# Designing a minibinder against an Astyanax mexicanus CARD protein

The target is a CARD domain-containing protein from the fish Astyanax mexicanus, and the sequence used may be only one domain of it. The site is a helical surface and the loop that follows it, where hydrophobic side chains lie among serines and charged residues.

Target sequence: MCEPCLRSLRQRRVSLVDKLERHIDSLVDLLVAKNVFTRDDREEILYEKGPRGKVRKVLDILECKGEEAARIFISASSQLKESDSKTIDQAPKQTTGGLTK

The starting binder has three helices and 65 residues: SEEEEMIREGRRLLRKIRKIIKNEGASPEELEKAIEEFAVSAQLLYLLFDDAYKELAAIMAEAEQ

Structure prediction before any mutation:
Amino acid sequence: MCEPCLRSLRQRRVSLVDKLERHIDSLVDLLVAKNVFTRDDREEILYEKGPRGKVRKVLDILECKGEEAARIFISASSQLKESDSKTIDQAPKQTTGGLTK
Amino acid sequence: SEEEEMIREGRRLLRKIRKIIKNEGASPEELEKAIEEFAVSAQLLYLLFDDAYKELAAIMAEAEQ
Repeated sequence: MCEPCLRSLRQRRVSLVDKLERHIDSLVDLLVAKNVFTRDDREEILYEKGPRGKVRKVLDILECKGEEAARIFISASSQLKESDSKTIDQAPKQTTGGLTK
Repeated sequence: SEEEEMIREGRRLLRKIRKIIKNEGASPEELEKAIEEFAVSAQLLYLLFDDAYKELAAIMAEAEQ
């Protein structure tokens, strides 16, 4: 399958906006720290009114960044949700790292 | 629902991985891509739905049989 991460982001856009709006500031900071977003990208996102608009802008920018950026975004978003949870033991991404069969 | 749809997709992808492993003619690249596709699906399911962690655990346990 070509570009499964970007395809999934398109398919789940509405759910992603709903789930990520409360985490958007932290997520943008994390993606800048991971060198997925530039300072210019961050300024463009911050120009948006309100957290839902910021999430939509993030998703639009990821379309231009490519598949690897989308993969890092998904992983970073999952990590932020995990840190917000009472049960923090295992994230699904760990199974990928442990399953090479 | 969207959650049920994503769970079904996760199970389909995991079955795809199992078929690749059992098919000794499959390339390492084919397996790596299938594993990555499943990993993305699982991360999204975990991200989007609060109760999905238990479903992912069940899917993983099924795969080890």

The structures are computed, and every effect is judged by how a structure prediction model rates the interface, with nothing measured in the lab. Each step mutates the best design so far, called the baseline, and is compared with it.

## Helix 2 and the start of helix 3

What does D50->E do at the start of binder helix 3, where the aspartate forms salt bridges with target K19 and K81? Predicted affinity increases, and this becomes the baseline. E50 keeps the bridge to K81 and packs against it but gives up K19, which binder L48 now touches. Binder Q43 and Y46 lose backbone hydrogen bonds. The longer side chain may simply fit better alongside K81.

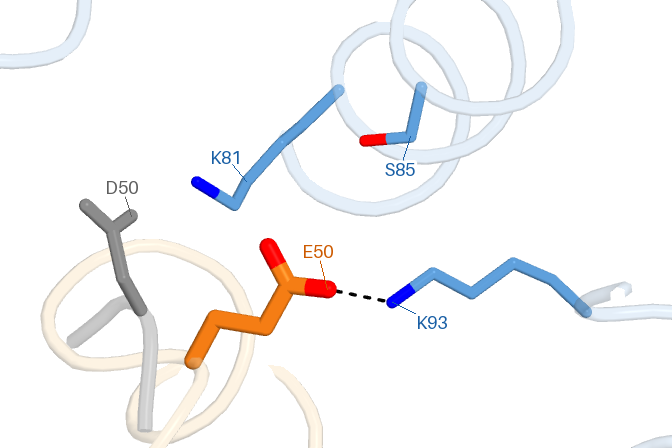
D50->E near target K81, S85 and K93, with the old binder laid onto the new pose, the old side chain gray, the new one orange and target residues blue. Throughout, dashed lines are the polar contacts of just the one model drawn; the discussion ignores those that don't recur across predictions.

How does L44->M + E50->G + Y53->F fare, given that L44 touches target I74, E50 pairs with target K81 and Y53 has no steady partner? Predicted binding is essentially unchanged, so the baseline stays. In a shifted pose, M44 adds target S8, R12 and L16, F53 reaches target Q90, and G50 has no lasting contact. Gains and losses may cancel.

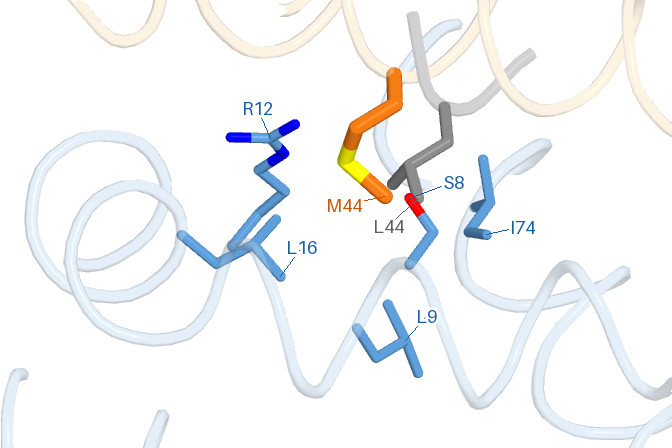
L44->M with target S8, L9, R12, L16 and I74.

Next comes E5->M + E36->D + L44->I + E50->N. These binder residues contact target R12, R71, I74 and K81, respectively. What happens when they change together? Predicted affinity falls sharply, and the model cannot place the binder reliably. Removing acidic partners of the basic target residues could contribute, as could branching at position 44, but no mutation can be singled out.

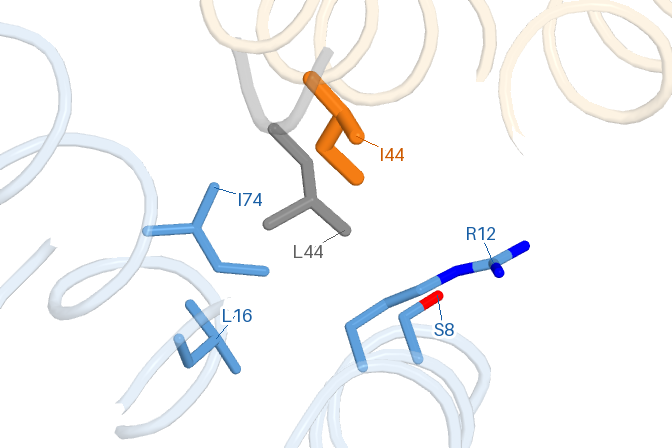
L44->I laid onto the baseline pose, with target S8, R12, L16 and I74.

## The end of helix 2

Binder L48 rests against target R12, S15, L16 and K19, so what follows from L48->T? The variant is a poorer predicted binder and is dropped. T48 retains only S15 and L16, although binder L47 gains a backbone hydrogen bond to target K81. Threonine is probably too short and polar to cover the hydrocarbon stems of the arginine and lysine.

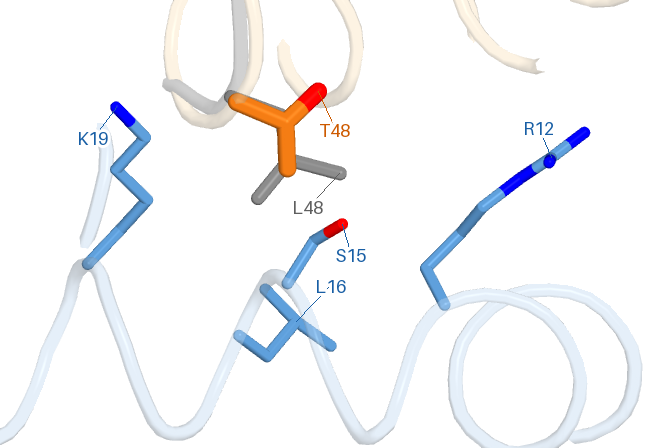
L48->T with target R12, S15, L16 and K19.

And L47->T, next door, where the leucine contacts target L20, S77 and K81? Predicted binding is much weaker, with no trustworthy pose. A likely reason is that a hydroxyl group is costly to bury against the hydrophobic L20.

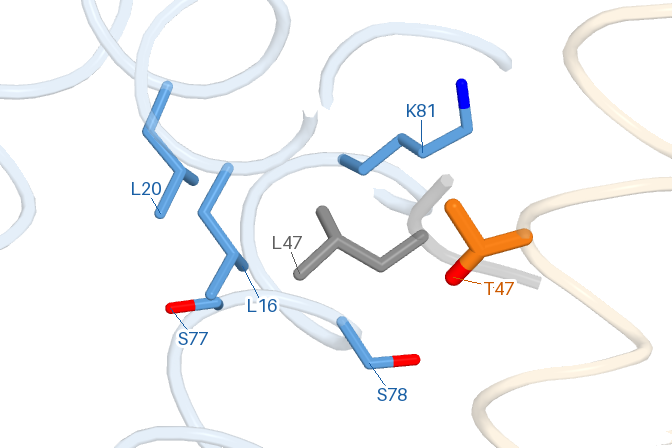
L47->T laid onto the baseline pose, with target L16, L20, S77, S78 and K81.

Binder Y46 lies against target S78, K81 and E82. What is the effect of Y46->A? Predicted affinity decreases steeply. A46 makes no steady contact, the pose moves, and binder V40 and Q43 lose hold of target I74 and S78, respectively. The ring seems to supply a broad surface that helps seat the whole helix.

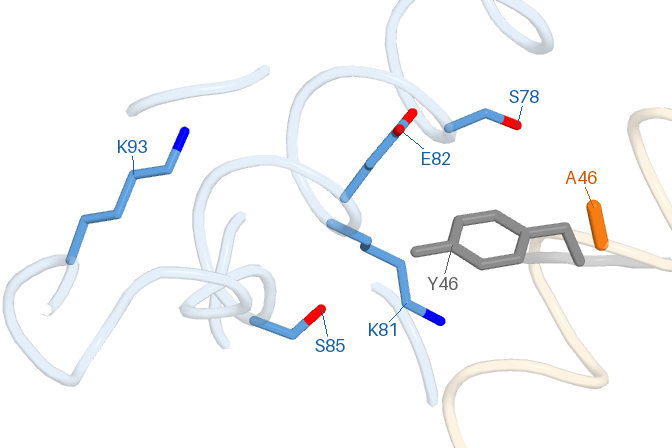
Y46->A with target S78, K81, E82, S85 and K93.

What about L47->V, again replacing the leucine that meets target L20, S77 and K81? Predicted affinity rises, and the baseline takes on valine. V47 keeps those partners and adds target S78 and a backbone hydrogen bond to K81. The smaller side chain may let the helix settle closer. Valine and threonine are similar in shape, so their opposite outcomes suggest that this spot needs a nonpolar group.

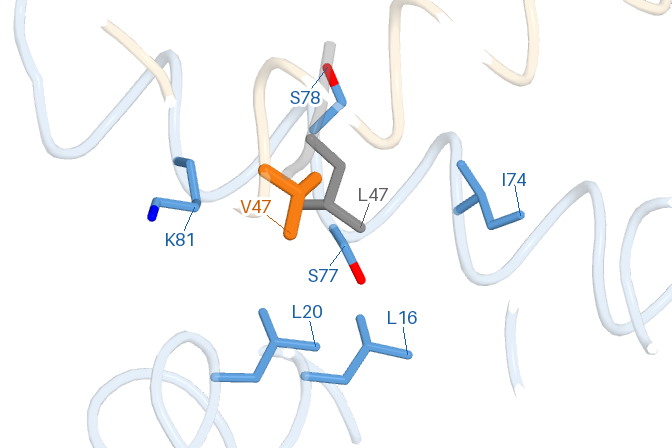
L47->V with target L16, L20, I74, S77, S78 and K81.

## Beside the target's C-terminal loop

In this baseline, binder E50 only grazes target S85. How does E50->M turn out? Predicted binding is greatly reduced, and no dependable pose emerges. So light a contact does not explain the loss. Methionine may suit these polar surroundings badly, since the earlier glycine variant shows that the charge can be spared in at least one setting.

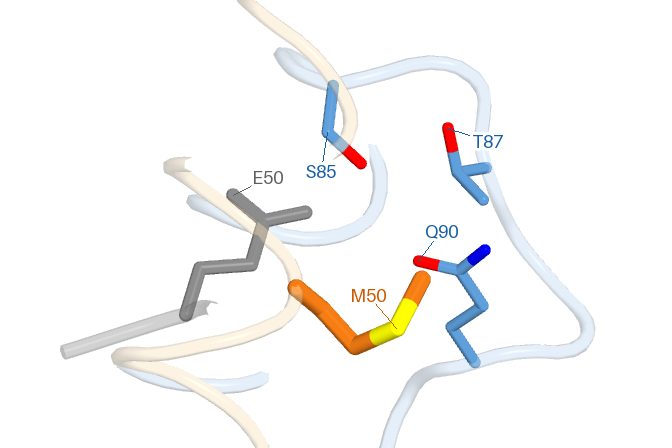
E50->M laid onto the baseline pose, with target S85, T87 and Q90.

What does Q43->H do in helix 2, where the glutamine nestles against target S75, S78 and P92? This is a far poorer predicted binder, whose placement is uncertain. A rigid ring may not fit where a slender, flexible amide lies between the serines.

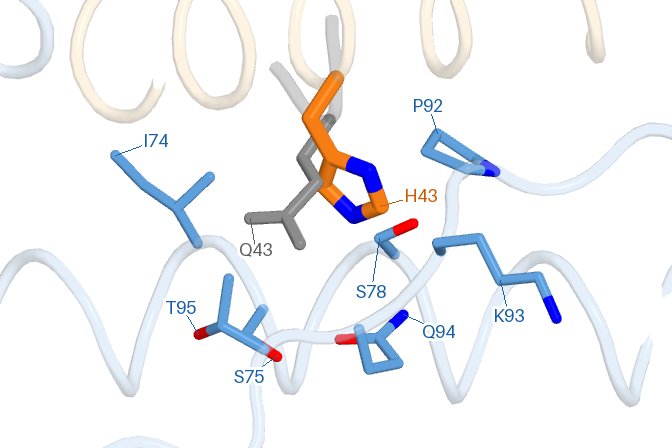
Q43->H laid onto the baseline pose, with target I74, S75, S78 and P92 through T95.

Now take E36->S + Q43->K + Y46->F. E36 brushes target R71, Q43 sits as just described, and Y46 spans target S78, K81, E82, A91 and P92. What is the result? Predicted affinity drops heavily, leaving no credible pose. Adding positive charge and removing an acid near a basic surface could be responsible, but this step does not separate the mutations.

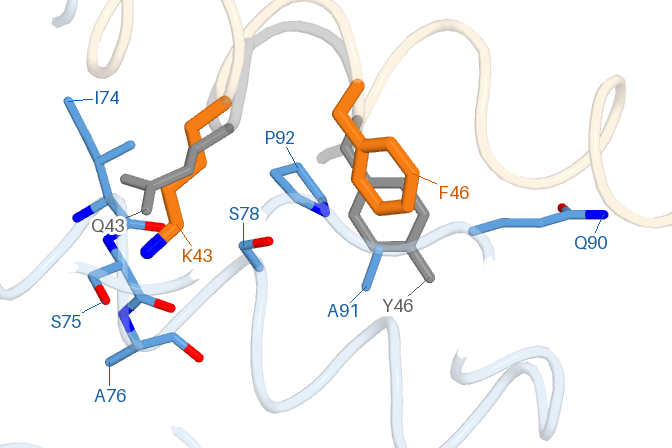
Y46->F + Q43->K laid onto the baseline pose, with target I74, S75, A76, S78, Q90, A91 and P92.

How does L14->I + E24->P + Y46->F + E64->L compare, when only Y46, with those same partners, steadily touches the target? Predicted binding is improved, and all four mutations carry forward. F46 holds target S78, K81 and E82 but not A91 or P92, binder V40 loses target C5, and the other new residues remain out of contact. The contacts do not account for the gain. Phenylalanine is tolerated here, however, which points toward Q43->K or E36->S in the preceding loss.

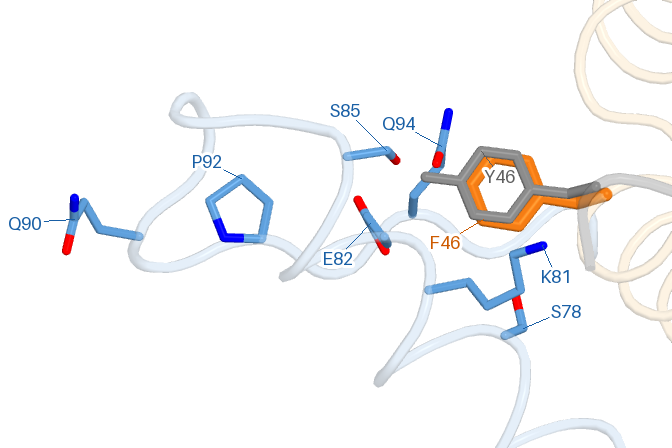
Y46->F with target S78, K81, E82, S85, Q90, P92 and Q94.

## The rim and the surrounding scaffold

Binder N23 sits in the loop after helix 1, without a steady target partner. What comes of N23->D? Predicted affinity stays about level, and the mutation is not kept. The pose shifts and binder Y53 meets target A91, but D23 remains clear of the target, which probably explains its lack of effect.

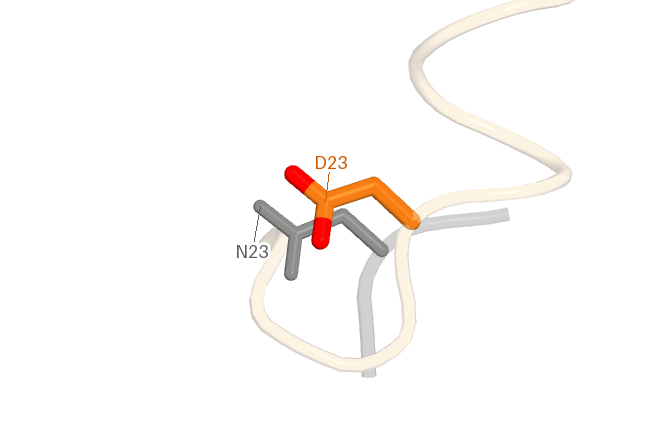
N23->D, with no target residue close enough to draw.

What happens with F38->K + A42->S + L48->D + L64->M, where only L48 engages the target, at R12, S15, L16 and K19? Predicted binding is far weaker, and the model finds no convincing arrangement. Placing a charge against L16 is a plausible cause, in line with the threonine result. F38->K could also disturb the binder's fold, so the blame remains uncertain.

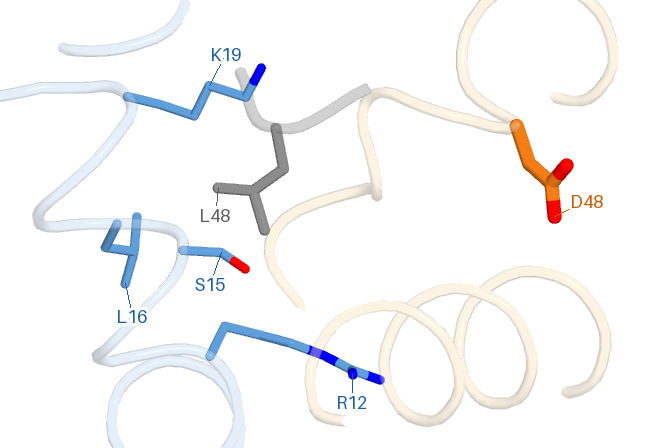
L48->D laid onto the baseline pose, with target R12, S15, L16 and K19.

The binder's own R12, in helix 1, has no lasting target contact. What does R12->E bring? Predicted binding is effectively the same, and the baseline stands. E12 also stays out of contact, while binder E9 gains a salt bridge to target R12. That arginine already has acidic partners, so another may add little.

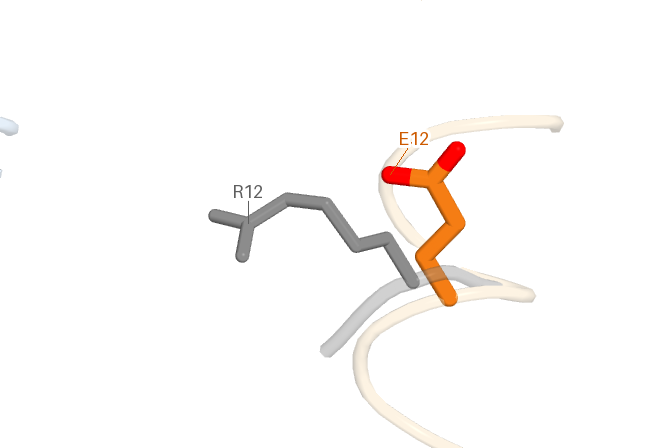
Binder R12->E, with no target residue near enough to show.

What about E50->Q, at the glutamate that skims target S85? Predicted affinity holds roughly steady, so glutamate remains. The pose moves, and Q50 lightly touches target K81. Set beside the methionine result, this suggests that polarity matters more here than charge.

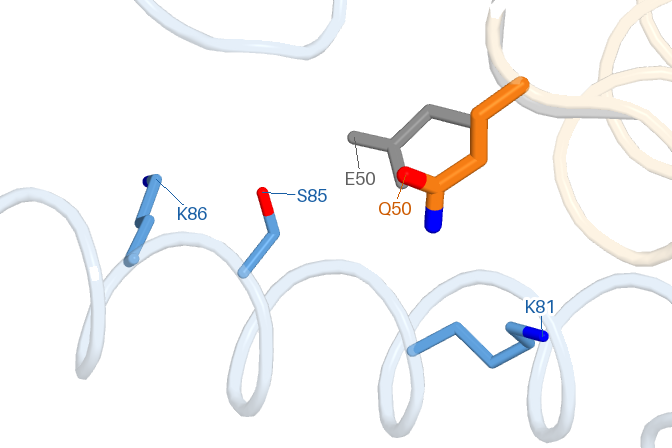
E50->Q with target K81, S85 and K86.

How does I21->R + E37->D + A57->M perform, changing a residue in each binder helix, none in steady contact with the target? The variant is a better predicted binder and becomes the baseline. The new side chains form no steady target contacts either. The effect may act through the binder's shape, but the contacts do not explain it, and no single mutation can take the credit.

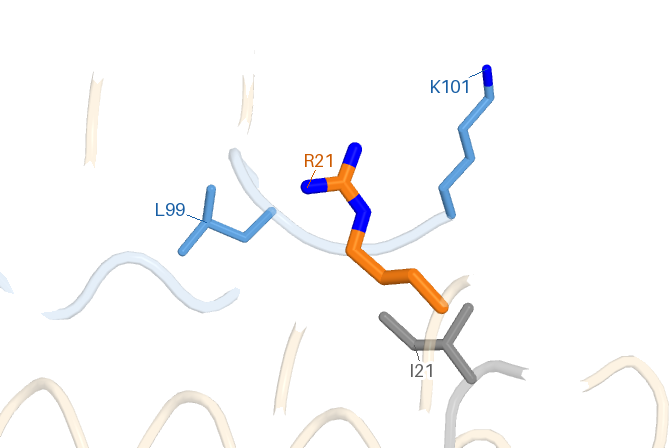
I21->R with target L99 and K101.

## The interface as a whole

The best design carries L14->I + I21->R + E24->P + E37->D + Y46->F + L47->V + D50->E + A57->M + E64->L. Its interface is modelled with confidence, and its predicted binding is much stronger than that of the starting design.

Final sequence: SEEEEMIREGRRLIRKIRKIRKNPGASPEELEKAIEDFAVSAQLLFVLFEDAYKELMAIMAEALQ

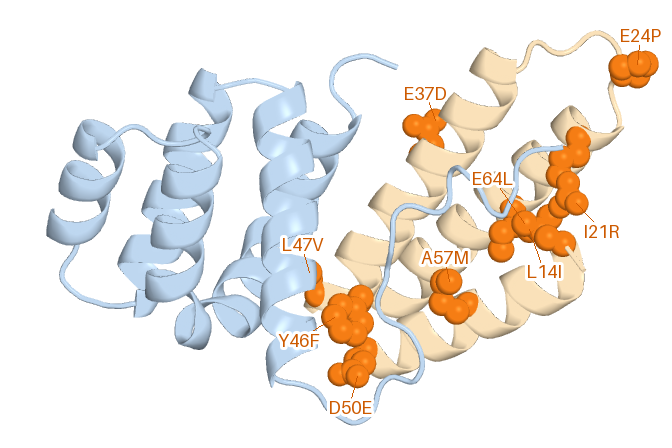
The final complex, with the target pale blue, the binder pale orange and side chains that differ from the start as orange spheres.

The predictions favor an interface built on the end of binder helix 2. Position 46 does well with an aromatic ring across target S78, K81 and E82. Position 47 prefers a compact nonpolar side chain against target L20 and S77, with valine ahead of leucine. Position 48 favors leucine, covering target R12, S15, L16 and K19. Nearby, binder Q43 fits against target S75 and S78, while V40 and L44 cover target I74.

At the edges, the best design keeps binder E2 and E5 paired with target R12, though neither is tested alone. Position 50 suits a long polar side chain, glutamate or glutamine, near target K81 and S85. The predictions argue against polar residues at binder positions 47 and 48, alanine at 46, methionine at 50, and histidine or possibly lysine at 43.